# Mutating an antibody Fv against bis(5'-nucleosyl)-tetraphosphatase

The target is bis(5'-nucleosyl)-tetraphosphatase [asymmetrical]: MLRKKTIGLIIFKKQGPAIRYLLLHHGGDYWNFPKGRPEAGEAERETALRELREETGIGEVKVIDGFLDGYDYDFDTKIENGEKQQINKTAIFFLGEVGETAVEVSHEHLDFGWFDYETALKRLFYQNGRDLLKRVHKFIVAGQEIVL

The starting Fv, with VH and VL each numbered sequentially: VH: EVQLQESGPSLVKPSQTLSLTCSVTGDSFRFRQLSWIRKFPGNKLEYMGYIFSNGRTHYHPSLKSRISITRDTSKNQHYLQLSSVTTEDTATYYCANEDGEYWGEGTLVTVSA VL: DIVLTQSPATLSVTPGDSVSLSCRASQSVSNDLHWYQQKSHESPRLLIKYATTLESGIPSRFSGSGSGTDFTLSINSVETEDFGMYFCQQIQYLPLTFGGGTKLEIK

The two are predicted to dock like this:
């Protein structure tokens, strides 16, 4: 079994009381968070920030301490000789807050969007991504609670 | 701080089942995926098995018929069972997180009549 | 299984010497190789992850290089605390595999 790892950032911004999440459009109904593979000599946070910049042009991010989450999944693919290769893919994510910023998607993506929580849940193609967003949203909302 | 700690019996008789617990202190995605590794006399390290974040397992082929790795996420505990042990299973047993940043202290298990 | 061959098996040095330890993989593992130190009666300690990345808290006298099949751990100016076993581990494929280790000992 081949193991692959990707690292990304879940990006949100606040618009008054609303929380907006950044998703990237890969094609068809497939929307997901910014992520990619580590390069030589990179720490995980460096990979996440580099991939965000490359995919979206965003360079100023407040990485939220205390959050690191993710998921994994298995799939099979055919390799050069027609044999089946089992792959486990793990995706891990930091959480980042941005202010108002321009987004310029790389040519590998069709589009981007800032979505509220419920719309972002509907746009995320895979259940493991939707479950991750549920945990992220709960984390952000708990951190916004004002002590009276 | 994050910490891993192995626990279980230090002496097991041949043909019995070796059962160990890895307790995780702290909460992080890094500890939903753990490996079990053992060190034999003579400083040889052997991968035994791995548990993925979704609870799926992978076992070393040489152990596949005798090994079971499970977890209880509510207790932050992972469990190793190795059945039908022999004296060749005498080793120090470790749990470690995915990237090897954290290892337990290790527990010596001696298999002896 | 991916076989990792470490050499030399034993390296005897005087504190202050600079040394290099070799790990060779039976097939490419890209950068998916970790280096560990293990002293007597201690757990393995991660030194270098992904071939070249120094782990937080590890002295800068340790460095890693290589990719694919040939990897090197270097220690500039060995200190007395550095004596012990050194292992490489590949993490690209399951089963995970370790090298046989290099013992770094005082001359």

Every structure and effect described here comes from computational prediction, and none has been measured.

## 1. VH Arg30→Asn, VL Thr52→Gln and VL Thr53→Lys

Predicted binding of the target deteriorates after these three mutations. In the starting design, VH Arg30 in CDR-H1 forms a salt bridge with target Glu44 and rests against Leu68. In CDR-L2, VL Thr52 hydrogen-bonds to the backbone of target Gly41, while VL Thr53 only grazes the surface. The mutant cannot be placed reliably, so its contacts are unknown. A short, neutral Asn cannot keep the salt bridge, but any of the three changes could be responsible.

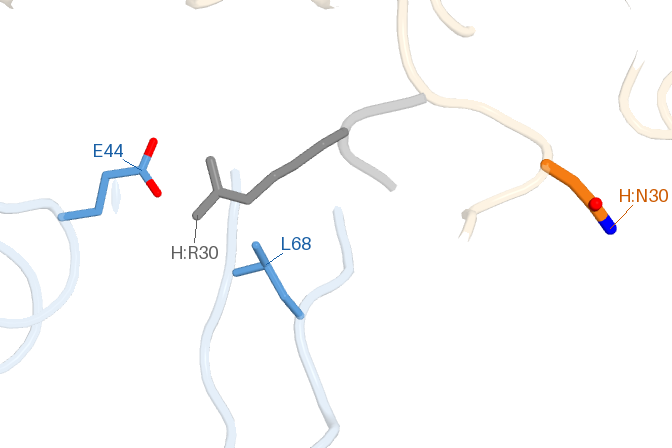
VH Arg30→Asn is laid onto the earlier pose near target Glu44 and Leu68, with the old side chain gray, the new one orange and target residues blue. Throughout, dashed lines are the polar contacts of just the one model drawn; the text follows the consensus of the predictions, so the two can differ.

## 2. VL Tyr93→Ile

For the VL Tyr93→Ile mutant, predicted affinity falls relative to the starting design. Tyr93, in CDR-L3, lies against target Leu2. No dependable pose emerges with Ile. Since Ile is also hydrophobic, the inference is that shape matters: a flat ring may cover Leu2 better than a short, branched chain.

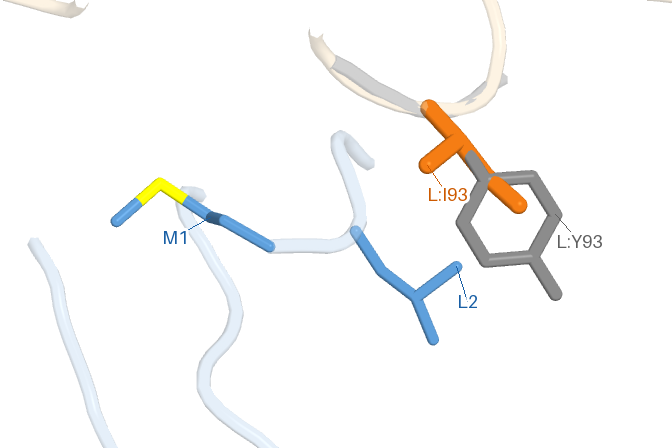
VL Tyr93→Ile is shown beside target Met1 and Leu2.

## 3. VL Thr52→Arg, Tyr93→Phe and Leu96→Asp

These mutations leave the modelled hold on the target about as it was, and the starting design stays. Originally VL Thr52 bonds to the backbone of target Gly41, VL Tyr93 meets Leu2, and VL Leu96 packs against Arg3. Phe preserves the ring, and Asp could in principle pair with Arg3. The mutant's pose is too uncertain to confirm either idea, and a level result may hide offsetting effects.

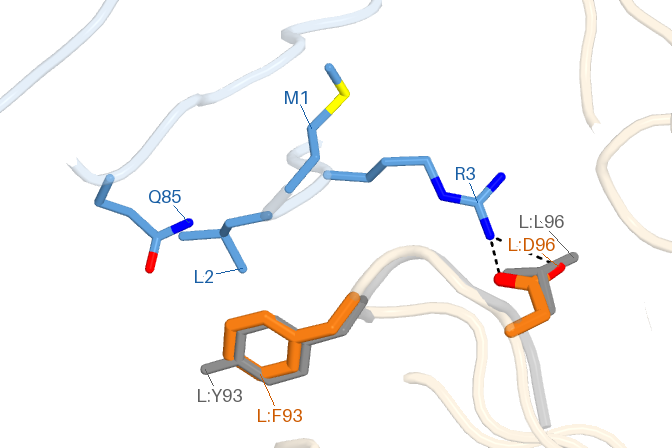
VL Tyr93→Phe and Leu96→Asp appear with target Met1, Leu2, Arg3 and Gln85.

## 4. VH Phe29→Leu and Arg56→Leu

Computed binding deteriorates after this pair of mutations. VH Phe29 starts out spread across target Asp69, Gly70, Tyr71, Thr90 and Ile92, while VH Arg56 in CDR-H2 forms a salt bridge with target Asp74. Leu offers less surface at the first site and no charge at the second. With both changed and no trustworthy pose, their costs cannot be separated.

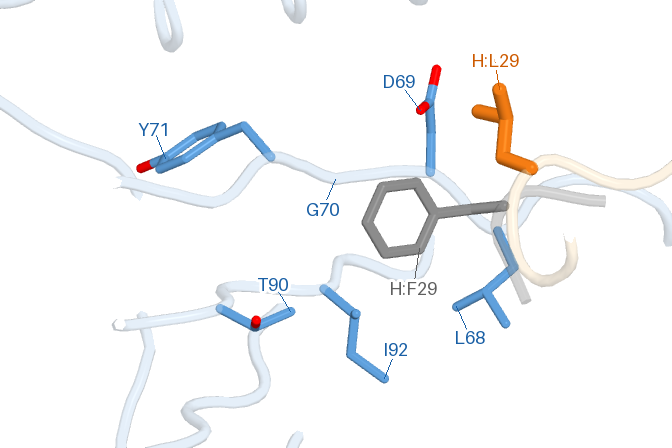
VH Phe29→Leu is overlaid on the earlier pose among target Leu68, Asp69, Gly70, Tyr71, Thr90 and Ile92.

## 5. VH Gln33→Leu, VH Asn54→Asp and VL Gln92→Leu

For this triple mutant, expected affinity falls. Beforehand, VH Gln33 hardly reaches the target, and the backbone of VH Asn54 bonds to target Asp72. VL Gln92 packs against target Leu2 and pairs backbone to backbone with Arg3. Asp54 would bring a negative charge near Asp72, a plausible penalty, but the model settles on no pose that could single it out.

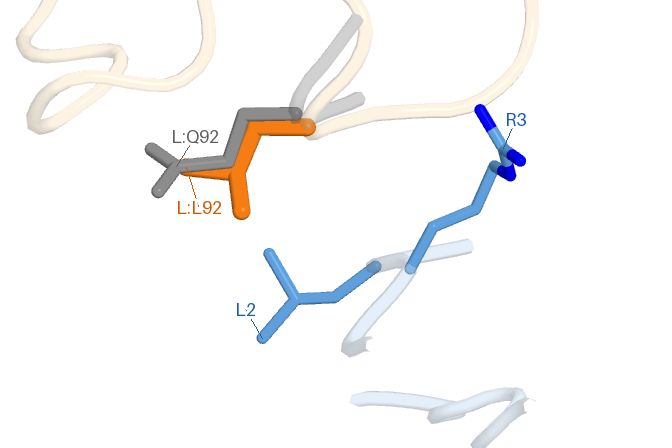
VL Gln92→Leu is drawn with target Leu2 and Arg3.

## 6. VL Asn31→Val, Ile91→Val and Tyr93→Trp

Together these mutations leave the predicted hold looser. VL Asn31 in CDR-L1 only brushes target Ala40. The other two sit by the target's N-terminus, where the VL Ile91 backbone bonds to Arg3 and VL Tyr93 covers Leu2. Shrinking one side chain and enlarging the other may upset the fit of CDR-L3, although the mutant's placement is too doubtful to tell.

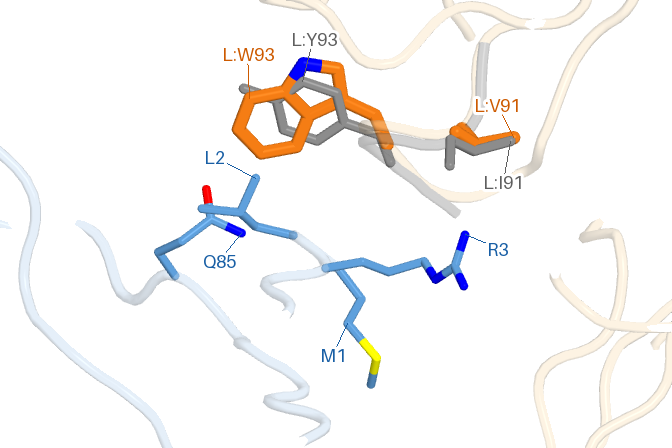
VL Tyr93→Trp and Ile91→Val are superimposed on the earlier pose with target Met1, Leu2, Arg3 and Gln85.

## 7. VL Gln92→Asn

Modelled binding deteriorates after VL Gln92→Asn, so the starting design remains the best design so far. Asn keeps the amide but is one methylene shorter, and the mutant has no reliable pose. It may pack less well against target Leu2 or disturb the backbone pairing with Arg3. Even a conservative substitution can carry a cost.

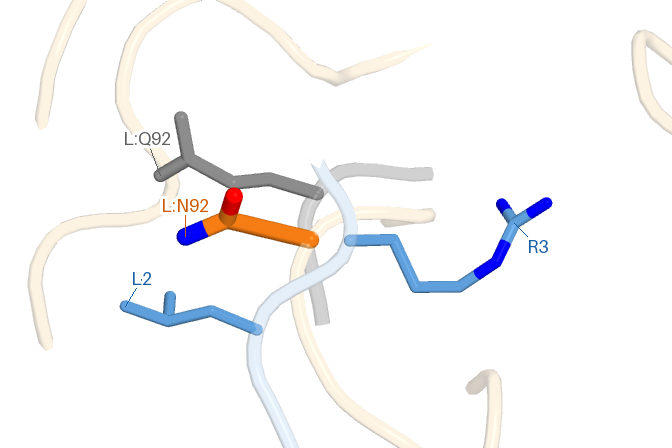
VL Gln92→Asn is shown next to target Leu2 and Arg3.

## 8. VH Arg32→Tyr

For the VH Arg32→Tyr mutant, predicted affinity rises sharply, making it the best design so far. Arg32, in CDR-H1, forms a salt bridge with target Asp69 but also lies near the positive Arg135. Tyr instead packs against target Leu68 and Ile92 and hydrogen-bonds to Lys5 and Glu44. Relief of repulsion, together with a ring suited to this hydrophobic patch, probably outweighs the lost salt bridge.

The pose also shifts. VH Phe29 leaves target Asp69, Gly70 and Tyr71 and gains Phe139, while VH Asp27 reaches Gly66 and VH Phe52 reaches Gly70. The mutation's benefit may therefore come partly through its neighbors.

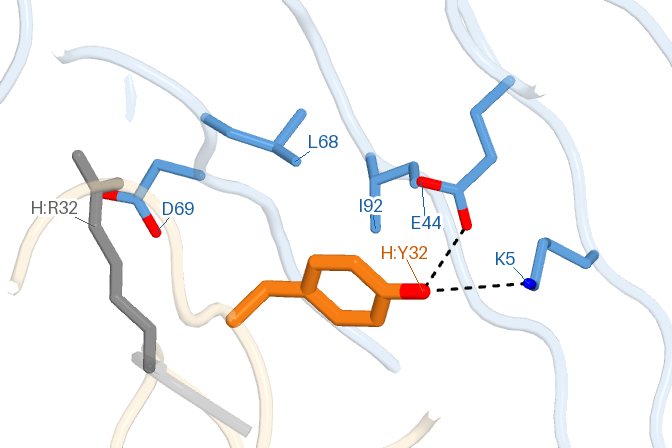
VH Arg32→Tyr is shown with the old binder laid onto the new pose, among target Lys5, Glu44, Leu68, Asp69 and Ile92.

## 9. VH Asp27→Asn and Tyr50→His

These mutations leave the computed hold far looser than in the best design so far. VH Asp27 rests on target Gly66, and VH Tyr50 in CDR-H2 makes only glancing contact with target Arg3, Asp72 and Asn88. The mutant removes a charge and shrinks a ring, and it has no credible pose. Such light contacts do not explain so large a drop.

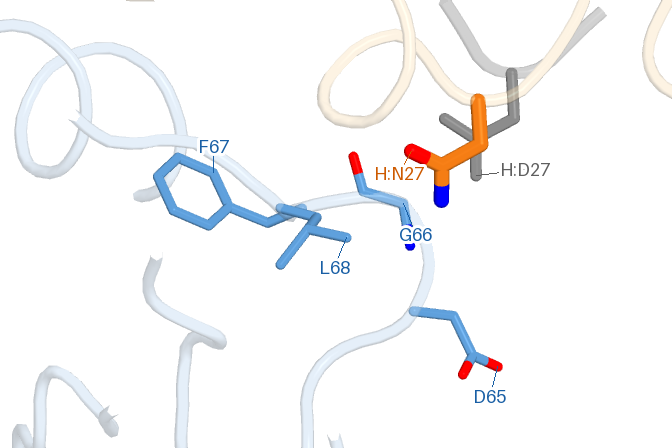
VH Asp27→Asn is laid onto the earlier pose alongside target Asp65, Gly66, Phe67 and Leu68.

## 10. VH Tyr32→Val, VH Ser53→Asp and VL Ile91→Leu

Predicted binding deteriorates greatly after these three mutations. Val lacks the reach and hydroxyl that VH Tyr32 brings to target Lys5, Glu44, Leu68 and Ile92. VH Ser53 hydrogen-bonds to target Asp69 and the Gly70 backbone, so Asp here could face a like charge. Leu reshapes VL position 91, whose backbone bonds to target Arg3. All are possible causes, and the uncertain pose does not distinguish them.

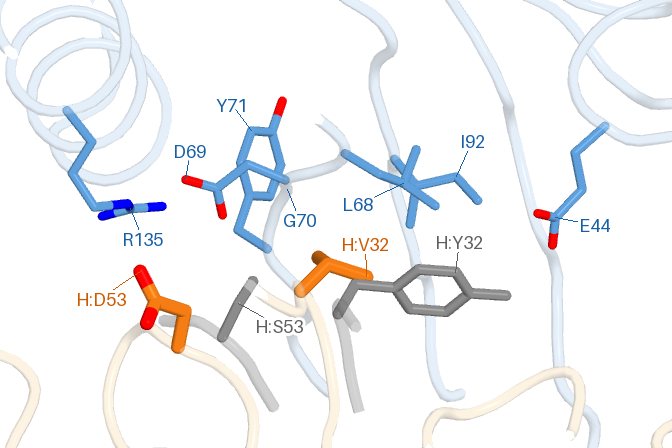
VH Tyr32→Val and Ser53→Asp appear with target Glu44, Leu68, Asp69, Gly70, Tyr71, Ile92 and Arg135.

## 11. VL Ile91→His

For the VL Ile91→His mutant, expected affinity falls steeply, and the design from mutant 8 stays. Ile91 bonds to target Arg3 through its backbone, which His could also do, yet no convincing pose results. The Ile side chain may help position CDR-L3. That reading fits the losses with Val and Leu, though only His is tested alone.

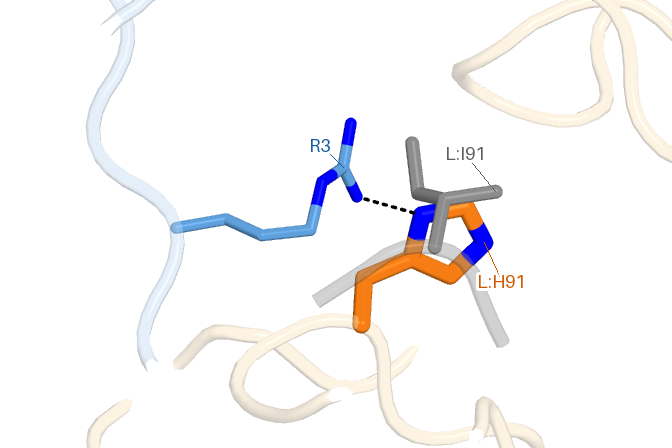
VL Ile91→His is drawn beside target Arg3.

## 12. VH Gln33→Lys and VL Leu94→Tyr

This pair leaves the modelled hold tighter, and both mutations are carried forward. VH Gln33 scarcely meets target Arg3, whereas Lys packs against and hydrogen-bonds to target Thr90, despite lying near Arg3's like charge. In CDR-L3, VL Tyr94 keeps Leu's backbone bond to target Met1 and its packing on Arg3 and Asn88. It trades packing on Met1 for a hydrogen bond to Arg3.

Elsewhere, VH Tyr50 gains a hydrogen bond to target Asp72, and VH Asp27 leaves Gly66. VH Phe29 now packs against target Gly66 and Leu68, giving up Phe139 and a backbone bond to Leu68. Neither mutation can be credited alone.

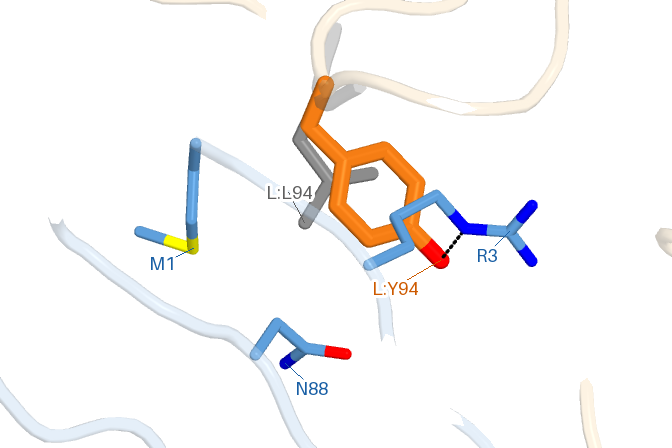
VL Leu94→Tyr is shown with target Met1, Arg3 and Asn88.

## 13. VH Asn54→Thr, VH Arg56→Asn and VL Tyr94→Leu

Computed binding improves after these mutations, and this mutant becomes the best design so far. In CDR-H2, VH Asn54 only skims the target, while Thr packs against target Tyr71. VH Arg56 gives up salt bridges with target Asp72 and Asp74, and Asn hydrogen-bonds to Asp72 instead. VL Leu94 returns, regaining its packing on target Met1 and dropping Tyr's bond to Arg3. VH Lys33 also loses its bond to target Thr90.

Compact side chains may let CDR-H2 fit this strand better, but the shares of the three mutations are unresolved. Neither those salt bridges nor Tyr94 is required for the predicted gain.

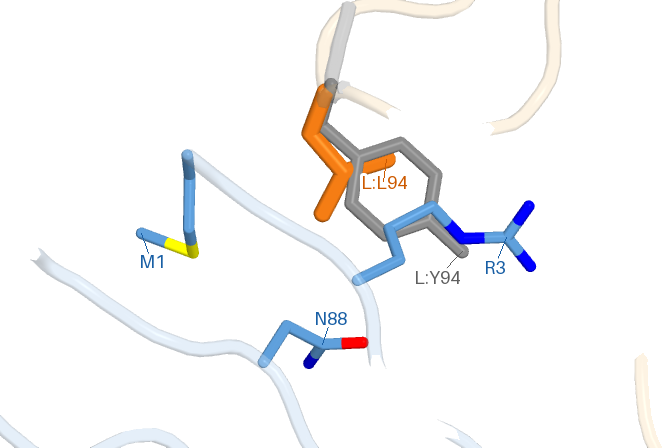
VL Tyr94→Leu appears among target Met1, Arg3 and Asn88.

## 14. VH Phe29→Tyr, VH Lys33→Arg and VL Leu94→Tyr

For this mutant, predicted affinity stays about level, and the mutations are not kept. VH Tyr29 packs against target Gly66 and Phe67 just as Phe does. VH Arg33 adds a salt bridge with target Asp72 and a hydrogen bond to Thr90, but remains close to Arg3. VL Tyr94 again bonds to target Arg3. The extra polar contacts bring no clear gain, perhaps because they merely replace bonds to water.

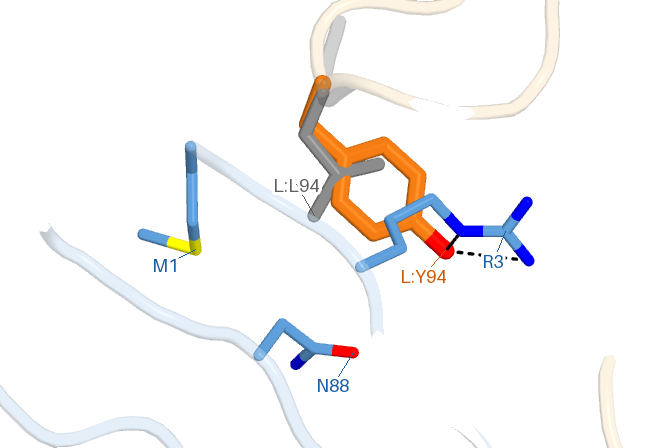
VL Leu94→Tyr is drawn against target Met1, Arg3 and Asn88.

## 15. VH Ser53→Arg and VL Leu94→Ile

These mutations leave the expected hold much as it was, and they are not adopted. VH Ser53 hydrogen-bonds to target Asp69, whereas Arg forms a salt bridge with it, packs against it and bonds to the Leu68 backbone. VL Ile94 reproduces Leu's contacts with target Met1, Arg3 and Asn88. VH Tyr32 also recovers its bonds to target Lys5 and Glu44. The richer contacts do not explain the level result, although immobilizing a long Arg could offset them.

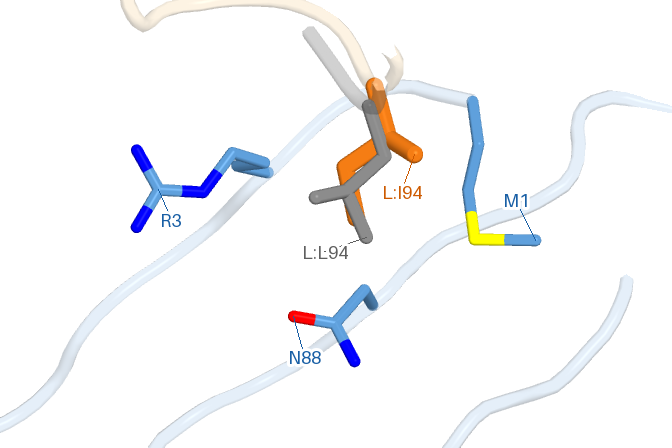
VL Leu94→Ile is shown near target Met1, Arg3 and Asn88.

## What this target wants from a binder

The best design overall is mutant 13, which has a confidently modelled interface and is predicted to bind far better than the start. It carries VH Arg32→Tyr, Gln33→Lys, Asn54→Thr and Arg56→Asn, with VL unchanged.

Its sequence is: VH: EVQLQESGPSLVKPSQTLSLTCSVTGDSFRFYKLSWIRKFPGNKLEYMGYIFSTGNTHYHPSLKSRISITRDTSKNQHYLQLSSVTTEDTATYYCANEDGEYWGEGTLVTVSA VL: DIVLTQSPATLSVTPGDSVSLSCRASQSVSNDLHWYQQKSHESPRLLIKYATTLESGIPSRFSGSGSGTDFTLSINSVETEDFGMYFCQQIQYLPLTFGGGTKLEIK

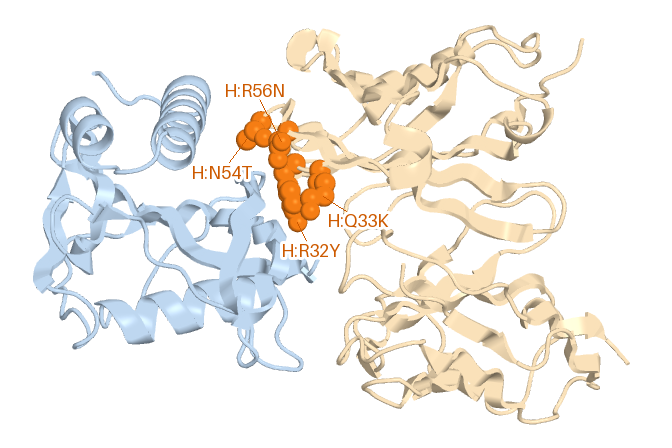
The whole final complex is shown with the target pale blue, the binder pale orange and the side chains that differ from the start as orange spheres.

In CDR-H1, the predictions most clearly favor Tyr over Arg at VH position 32. Its ring ends up against target Leu68, Asp69 and Ile92, while its hydrogen bonds vary between models. An aromatic at VH 29 covers target Gly66 and Phe67, and Lys or Arg is accommodated at VH 33 despite nearby Arg3.

Along target residues 69 to 74, the favored CDR-H2 combines packing with uncharged hydrogen bonding. VH Phe52 and Thr54 pack against target Tyr71, VH Tyr50 and Asn56 bond to Asp72, VH Ser53 bonds to Asp69, and VH His58 reaches Asp74 and Asn88.

At the target's N-terminus, the predictions favor keeping VL Ile91, Gln92 and a Tyr-like ring at 93, which engage Leu2 and Arg3. VL 94 bonds to target Met1 through its backbone and accepts Leu, Ile or Tyr. VH Glu98 supplies a salt bridge to target Arg3.

The predictions argue against reshaping VL 91 or shortening VL 92 and 93. More tentatively, they disfavor Asp at VH 53 or 54, beside the target's own acids, and changing VH Asp27 and Tyr50 together. They also give no reason to add salt bridges for their own sake, since both large and plain predicted gains come in mutants that give some up.